# Nanobody variants against an ABM domain-containing protein

Target, an ABM domain-containing protein: MAEITEIFVLKMKDPARADAIRERAREDFTQLEGVTSWKTYVTTNPDRPTLFAEIYTFPNHETAKKVTPQFGERELTKAFVDEIEEFVVGQYFTEYVSTERR

Starting nanobody (numbered sequentially, not by an antibody scheme): EVQLVESGGGLVQPGRSLTLSCAASGFEIRYYAAGWYRQAPGKQRELVAAILLNGKTYIDSVRGRFTISRDNAKNSIYLQMNSLRPEDTALYYCARGPFLTEDPSEVVYWGQGTQVTVSS

Predicted complex (target, then binder):
């Protein structure tokens, strides 16, 4: 079973306020069975200072689909969602392995 | 238990309007992507409209005629359908996912559907 990467590109209401909330939510969410990691990136574009990428990994697609909904149920992750102004894009991904490489 | 219950479908004449409602229970709809898909006879389910936070998405054939909205206090989403056409005839489903895309296989929860029929 292939690792699943969930990628969100988000616009934050207030990145500074969101920062502490995210760290508490990260500790809470990543301790759940089936959550491998949660990494956060900010854009390098100075014209988009509130644009972030949140990247989650899971061991497989079934686990990702089972665990991801808990983001809307847990108090700390709900608090993080409340800091989001806009979901720009979000999707599950798996590693693309070229048939030309081994 | 997660439930999505659609209502508001019916038989209407072309050019008329309908409002569909979807009442959610077992979860807080404001924390999820929610929206509407439809299935015409002999066709696959297709996305119609989706809402996530303040973002709204529509397929081209309904843009400007349909409006999706969410009422967090009532834990519900709505689809206002104006200027209805015979080709809008379909079974309309409320959906929740982590993602609502043109690929219906990514949807985790479906309602049972409400029929909309547009004919003379």
């Amino acid at each position: 079973m292939a690792e699943i990467t969930e990628i969100f590109v988000l616009k934050m209401k207030d990145p500074a306020r969101a920062d502490a909330i995210r760290e508490r939510a990260r500790e809470d969410f990543t301790q759940l069975e089936g959550v491998t990691s949660w990494k956060t990136y900010v854009t390098t574009n100075p014209d988009r200072p509130t644009l972030f990428a949140e990247i989650y990994t899971f061991p497989n697609h079934e686990t990702a689909k089972k665990v991801t909904p808990q983001f809307g149920e847990r108090e700390l992750t709900k608090a993080f969602v409340d800091e989001i102004e806009e979901f720009v894009v979000g999707q599950y991904f798996t590693e693309y392995v070229s048939t030309e490489r081994r | 238990e997660v439930q999505l219950v659609e209502s508001g479908g019916g038989l209407v004449q072309p050019g008329r309007s309908l409002t569909l409602s979807c009442a959610a229970s077992g979860f807080e709809i404001r924390y999820y992507a929610a929206g509407w898909y439809r299935q015409a006879p002999g066709k696959q389910r297709e996305l119609v409209a989706a809402i996530l936070l303040n973002g709204k998405t529509y397929i081209d054939s309904v843009r400007g005629r349909f409006t999706i909205s969410r009422d967090n206090a009532k834990n519900s989403i709505y689809l206002q359908m104006n200027s209805l056409r015979p080709e809008d005839t379909a079974l309309y489903y409320c959906a929740r996912g982590p993602f609502l895309t043109e690929d219906p296989s990514e949807v985790v929860y479906w309602g049972q559907g409400t029929q909309v029929t547009v004919s003379s």

All structures and binding outcomes here are computed predictions, and none has been measured.

Trial 1. Relative to the starting design, is the Y32W variant, changed in CDR1, a tighter or a looser binder? Prediction: Neither; expected affinity is about the same. The binder's Tyr32 rests against the target's Pro69 and Gly72 and hydrogen-bonds to Glu73 and the Pro69 backbone. Tryptophan gives up those bonds but lies against all three residues, with some contact shifts elsewhere. Its broad ring appears to be an adequate substitute, though no better, so tyrosine stays.

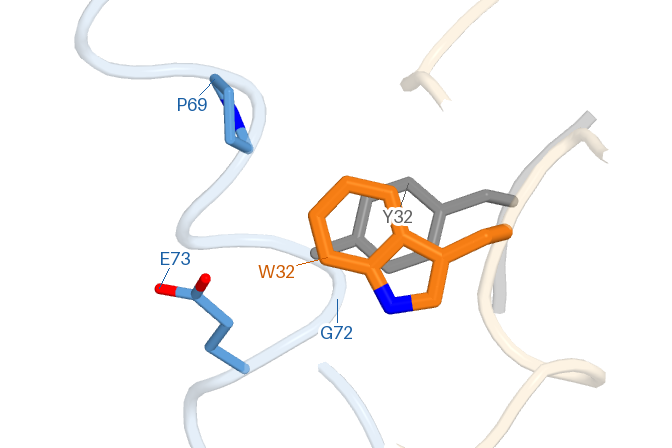
Y32W beside target Pro69, Gly72 and Glu73, with the old side chain in gray, the new one in orange and target residues in blue. Each close-up shows one of several predicted models, with close polar atoms joined by dashes; the description keeps to bonds found in a majority of the models.

Trial 2. You need a binder at least as good as the starting design. Does E28Y, in CDR1, clear that bar? Prediction: No, it falls far short. The binder's Glu28 forms a salt bridge with Lys78 on a target helix. Tyrosine has no negative charge to offer the lysine, and it cannot be placed reliably in the modelled complex. Losing the charge pair is a plausible cause, and Glu28 is kept.

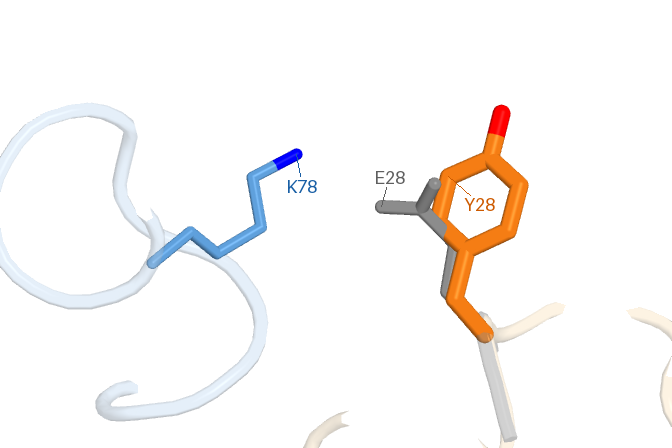
E28Y shown with target Lys78.

Trial 3. How would you characterise the binding outcome of V108D, in CDR3? Prediction: Greatly improved binding. The binder's Val108 has no consistent contact with the target, and aspartate only grazes the target's Pro69. The new contacts arise elsewhere in the loop: binder Pro98 meets target Thr68, the backbone of binder Ser105 hydrogen-bonds to target Lys65, and binder Glu106 hydrogen-bonds to target His61. Aspartate may favor a better-fitting loop shape, and its charge may suit the neighbourhood of Lys65. V108D is carried forward.

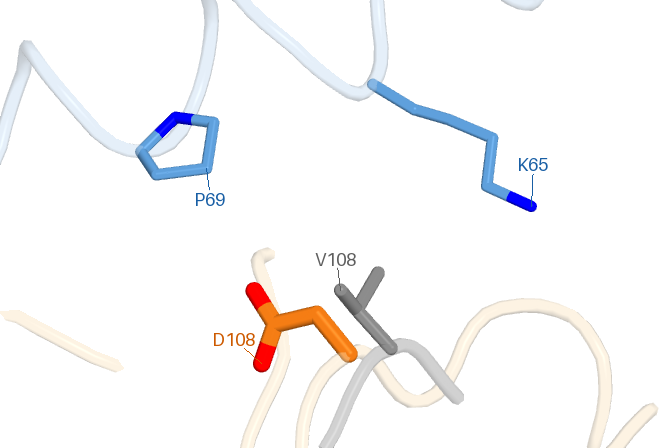
V108D shown with target Lys65 and Pro69.

Trial 4. What is your verdict on adding Y31K, in CDR1: a help, a hindrance, or neither? Prediction: A severe hindrance. The binder's Tyr31 nestles among the target's Gly72, Lys78, Val81 and Asp82, and hydrogen-bonds to Asp82. Lysine could in principle pair with that aspartate, but its modelled position is uncertain. A flexible chain probably cannot replace the ring's packing, and its charge may be unwelcome near Lys78. The change is dropped.

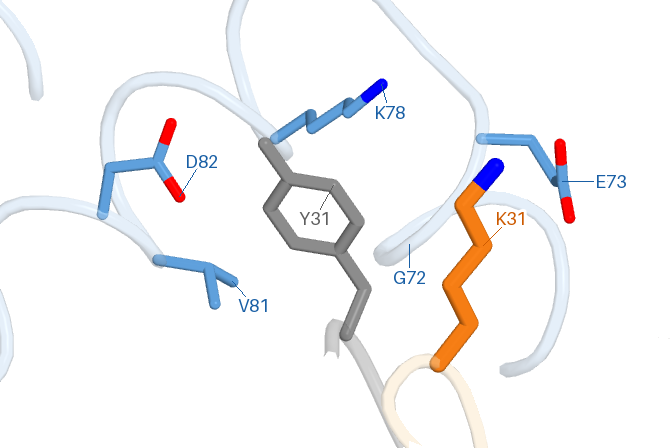
Y31K shown with target Gly72, Glu73, Lys78, Val81 and Asp82.

Trial 5. Does Y32V, in CDR1, compromise binding? Prediction: Yes, binding is expected to suffer badly. The binder's Tyr32 covers the target's Pro69 and Gly72 and hydrogen-bonds to Glu73 and the Pro69 backbone, whereas valine keeps no lasting contact. The short, branched side chain seems unable to reach the helix that both tyrosine and tryptophan lie against. The best design so far keeps Tyr32.

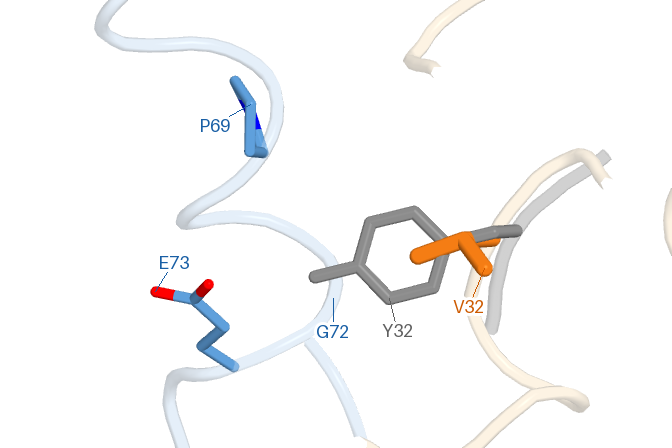
Y32V shown with target Pro69, Gly72 and Glu73.

Trial 6. Relative to the best design so far, is the CDR1 variant Y31D a tighter or a looser binder? Prediction: Much looser. The change removes the ring that sits against the target's Gly72, Lys78, Val81 and Asp82, and no dependable placement emerges for the aspartate. Repulsion from Asp82 may contribute. Since both a positive and a negative replacement fare so poorly, however, the simpler inference is that tyrosine's packing and hydrogen bond are missed. The binder's Tyr31 stays.

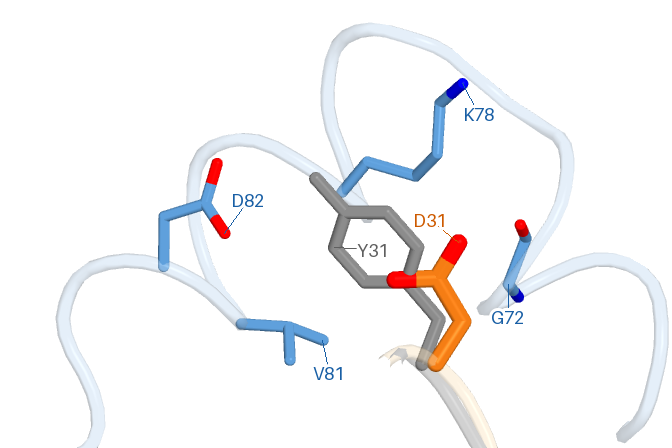
Y31D laid onto the earlier design's pose, with target Gly72, Lys78, Val81 and Asp82.

Trial 7. You need to at least match the best design so far. Does R96V, at the base of CDR3, clear that bar? Prediction: No, it falls short. The binder's Arg96 only brushes the target's Pro69, and valine makes no stable contact. Binder Pro98 comes away from target Thr68, although binder Leu53 gains contact with target Glu86 and the backbone of binder Val107 bonds to target Lys65. These mixed shifts do not clearly explain the loss, but arginine may help support the loop. It is retained.

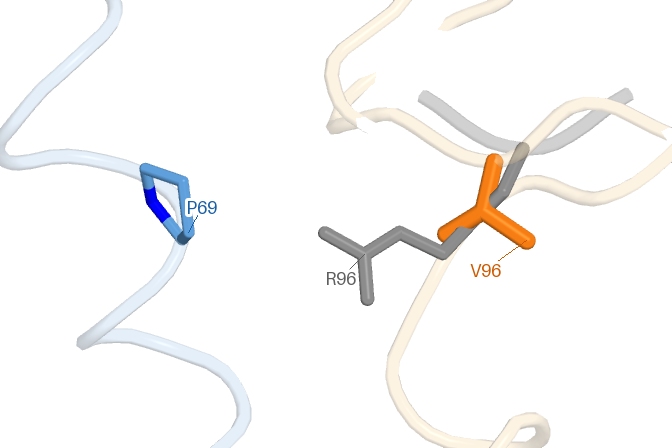
R96V shown with target Pro69.

Trial 8. How would you characterise the outcome of Y32F, in CDR1? Prediction: Essentially unchanged binding. Phenylalanine is tyrosine without the hydroxyl, so this trial separates the ring from its polar tip. The hydrogen bonds to the target's Glu73 and Pro69 backbone disappear, while packing against Pro69 and Gly72 remains. Together with the tryptophan result, this suggests that the ring does most of the work. The change brings no gain and is not kept.

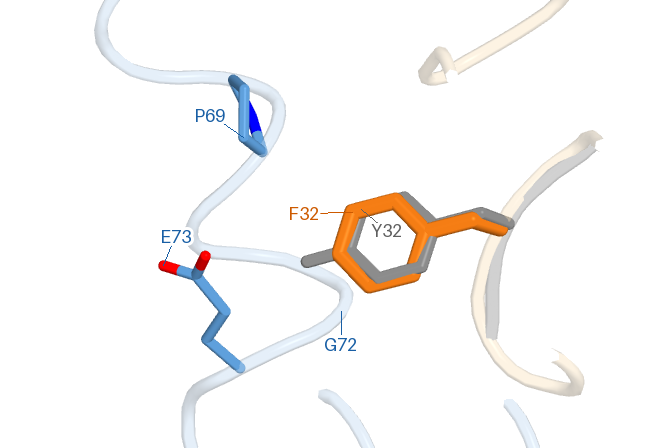
Y32F shown with target Pro69, Gly72 and Glu73.

Trial 9. Is F99T, in CDR3, a help, a hindrance, or neither for binding the target? Prediction: A hindrance. The binder's Phe99 spreads across the target's strands, touching Glu6, Phe8, Gly90, Gln91 and Tyr92. Threonine reaches only Phe8 and Gly90, and binder Pro98 loses its contact with target Thr68. The smaller side chain probably leaves too much of this partly aromatic patch uncovered. Phe99 stays.

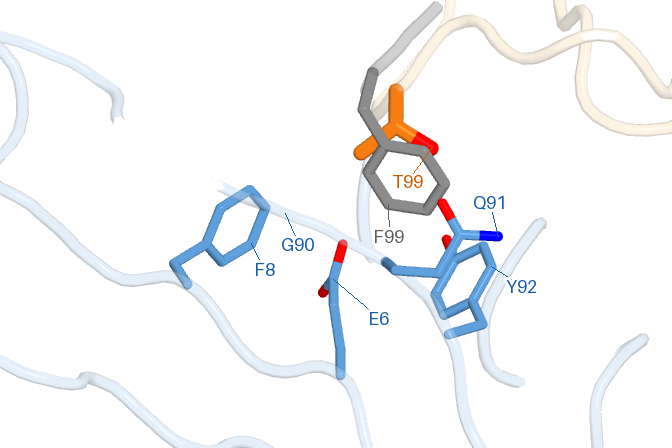
F99T shown with target Glu6, Phe8, Gly90, Gln91 and Tyr92.

Trial 10. Does F99S, at the same CDR3 position, compromise binding? Prediction: Yes, computed binding is severely compromised. Of the target surface that phenylalanine covers, serine only skims Gly90. Binder Pro98 also parts from target Thr68, and binder Glu106 from target Tyr92. Serine lacks threonine's methyl group and fares worse, which fits a need for nonpolar bulk that may also steady the rest of the loop. The change is set aside.

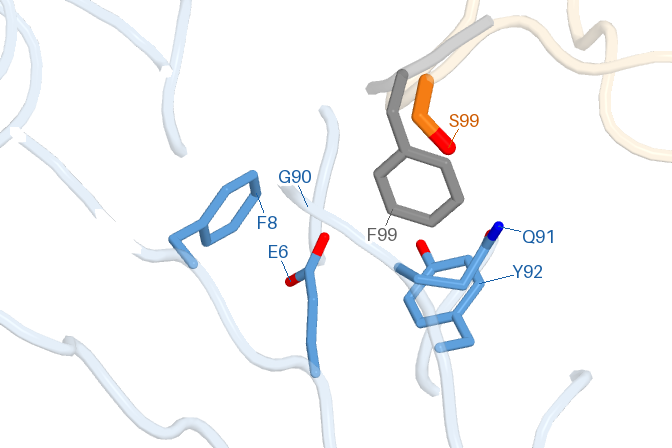
F99S shown with target Glu6, Phe8, Gly90, Gln91 and Tyr92.

Trial 11. Relative to the best design so far, does L52I, in CDR2, give a tighter or a looser binder? Prediction: Tighter. Leucine and isoleucine both sit against Phe87 on a target strand, and after the change the binder's neighbouring Leu53 also reaches target Glu86. Isoleucine is the same size as leucine but branches closer to the backbone, so it may seat this part of CDR2 more snugly along the strand. L52I is carried forward alongside V108D.

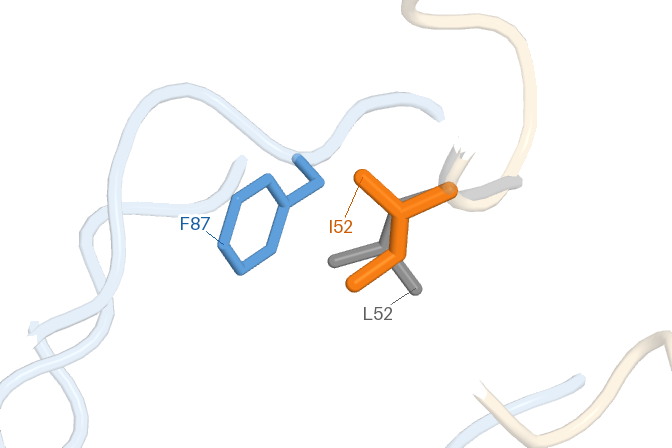
L52I shown with target Phe87.

Trial 12. You need a binder at least as good as this updated design. Does Y32M, in CDR1, clear that bar? Prediction: No, it falls short. Methionine still touches the target's Pro69 and Gly72 but loses the hydrogen bond to the Pro69 backbone. Elsewhere, binder Leu53 leaves target Glu86, while binder Pro98 meets target Tyr92. Phenylalanine did without that bond at little cost, so the likelier problem is exchanging a flat, rigid ring for a flexible chain. Tyr32 remains.

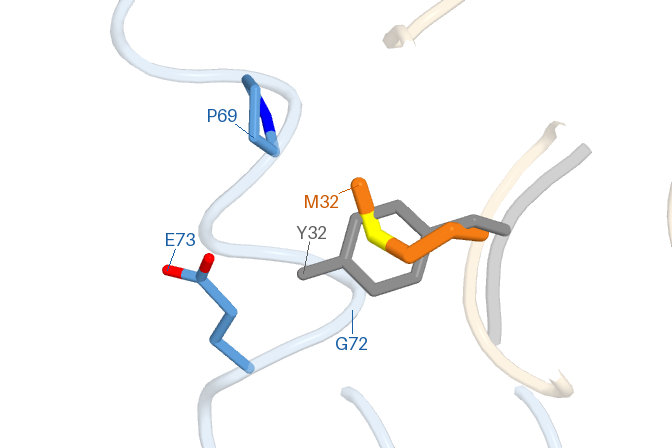
Y32M shown with target Pro69, Gly72 and Glu73.

Trial 13. How would you characterise the binding outcome of E106D, in CDR3? Prediction: Improved binding. Like glutamate, aspartate hydrogen-bonds to the target's His61 and leans on its Tyr92. The binder's Asp108 now also settles against target Pro69. With the same charge on a chain one carbon shorter, aspartate may draw the loop closer or give up less freedom on binding. E106D joins V108D and L52I in the best design so far.

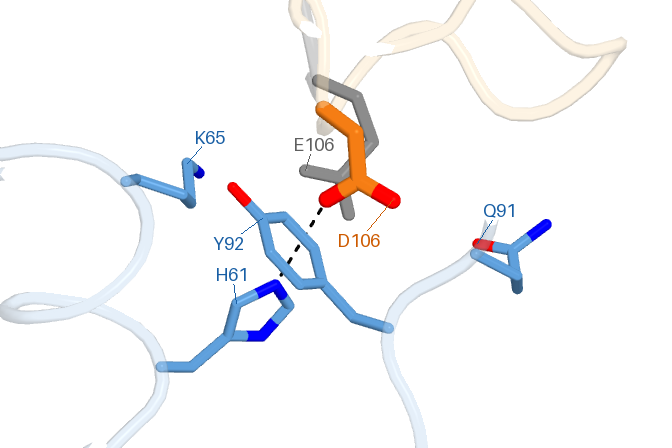
E106D shown with target His61, Lys65, Gln91 and Tyr92.

Trial 14. What is your verdict on F99N, in CDR3: a help, a hindrance, or neither? Prediction: A major hindrance. Asparagine hydrogen-bonds to the backbone of the target's Gly90 but gives up the ring's packing across Glu6, Phe8, Gly90, Gln91 and Tyr92. Hydrogen bonds also appear from binder Tyr32 to target Glu73 and from binder Asn54 to the target's Glu85 backbone, while binder Leu53 and Asp108 lose their packing against target Glu86 and Pro69, respectively. The new polar contacts apparently cannot repay the loss of the ring, and Phe99 is kept.

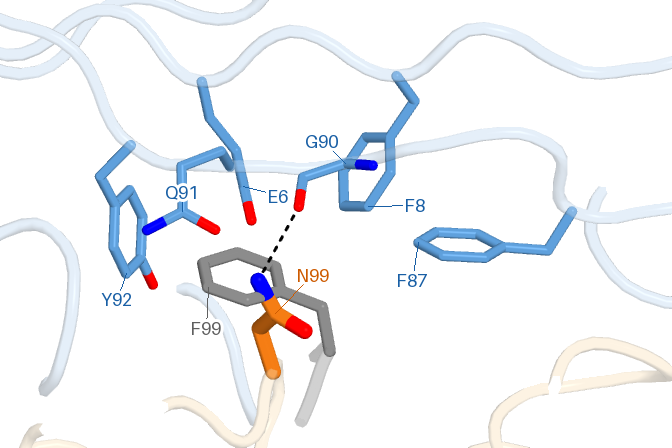
F99N shown with target Glu6, Phe8, Phe87, Gly90, Gln91 and Tyr92.

Trial 15. Does D106Y, in CDR3, compromise binding? Prediction: Yes, binding is expected to weaken. Tyrosine lies against the target's His61 and Tyr92 but lacks aspartate's hydrogen bond to His61, which bonds to binder Ser105 instead. Binder Phe99 loses touch with target Glu6, and binder Leu53 with target Glu86. The bulky ring may disturb the fit at a position that seems to prefer a compact acid. Asp106 stays.

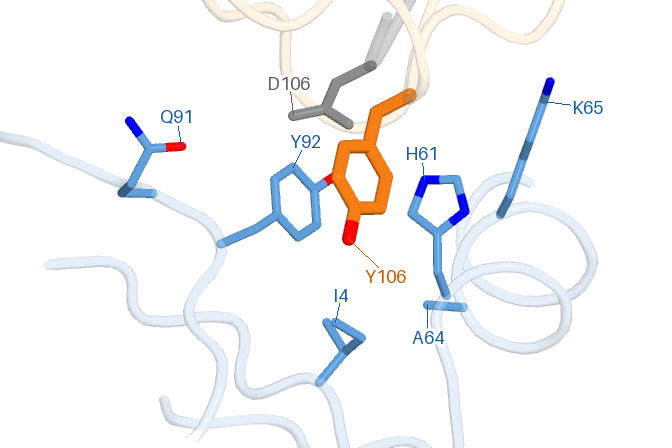
D106Y shown with target Ile4, His61, Ala64, Lys65, Gln91 and Tyr92.

Trial 16. Relative to the best design so far, is the CDR3 variant S105D a tighter or a looser binder? Prediction: Neither; modelled affinity is about level. The binder's Ser105 hydrogen-bonds to target Lys65 through its backbone. Aspartate keeps that bond and adds a salt bridge to the same lysine, so the contacts alone do not explain the lack of gain. The cost of pulling water away from the charges may cancel their attraction. The change is not adopted.

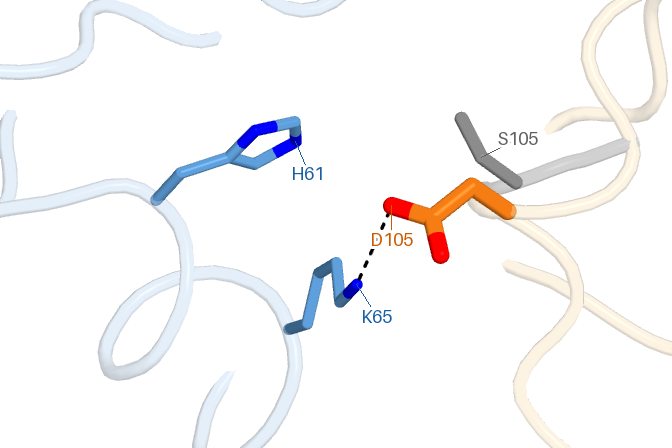
S105D shown with target His61 and Lys65.

Trial 17. You need a binder at least as good as the best design so far. Does S105T, in CDR3, clear that bar? Prediction: Yes, it roughly matches it. Threonine preserves the backbone hydrogen bond to the target's Lys65, and its extra methyl group adds no contact. A bond made by the main chain would explain why serine, aspartate and threonine perform alike. The binder keeps Ser105.

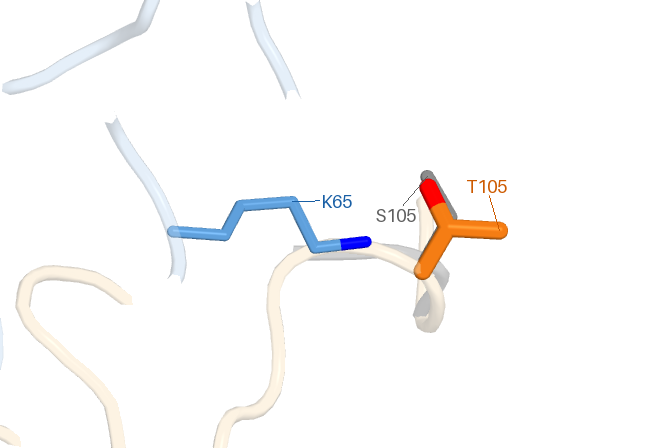
S105T shown with target Lys65.

The best design overall carries L52I, E106D and V108D. It is predicted to bind far better than the starting nanobody, and its interface is modelled with confidence.

Final sequence: EVQLVESGGGLVQPGRSLTLSCAASGFEIRYYAAGWYRQAPGKQRELVAAIILNGKTYIDSVRGRFTISRDNAKNSIYLQMNSLRPEDTALYYCARGPFLTEDPSDVDYWGQGTQVTVSS

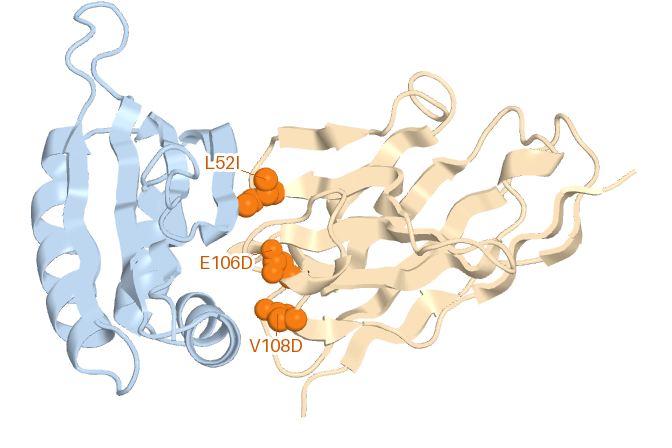
The whole final complex, with the target in pale blue, the binder in pale orange and the side chains changed by L52I, E106D and V108D as orange spheres.

What does this target want from a binder? The predictions favor aromatic side chains at binder positions 31, 32 and 99. Tyr31 sits among the target's Gly72, Lys78, Val81 and Asp82, and Phe99 covers the target strands around Phe8 and Tyr92. At position 32, tyrosine, phenylalanine and tryptophan serve about equally against target Pro69 and Gly72. Nearby, binder Glu28 supplies a negative charge for target Lys78, and binder Arg30 pairs with target Asp82, although no trial tests that arginine.

Around these anchors, the predictions favor isoleucine at binder position 52, lying with Leu53 against target Phe87, and aspartates at binder positions 106 and 108, near target His61 and Pro69. Asp108 brings the largest computed gain, apparently through the surrounding loop. Binder position 105 tolerates each small polar side chain tried.

The changes to avoid in the binder are tyrosine at 28, a charged residue at 31, a non-aromatic one at 32, a small polar one at 99, valine in place of Arg96 and a bulky ring at 106. In these predictions, preserving aromatic packing counts for more than adding a hydrogen bond or salt bridge.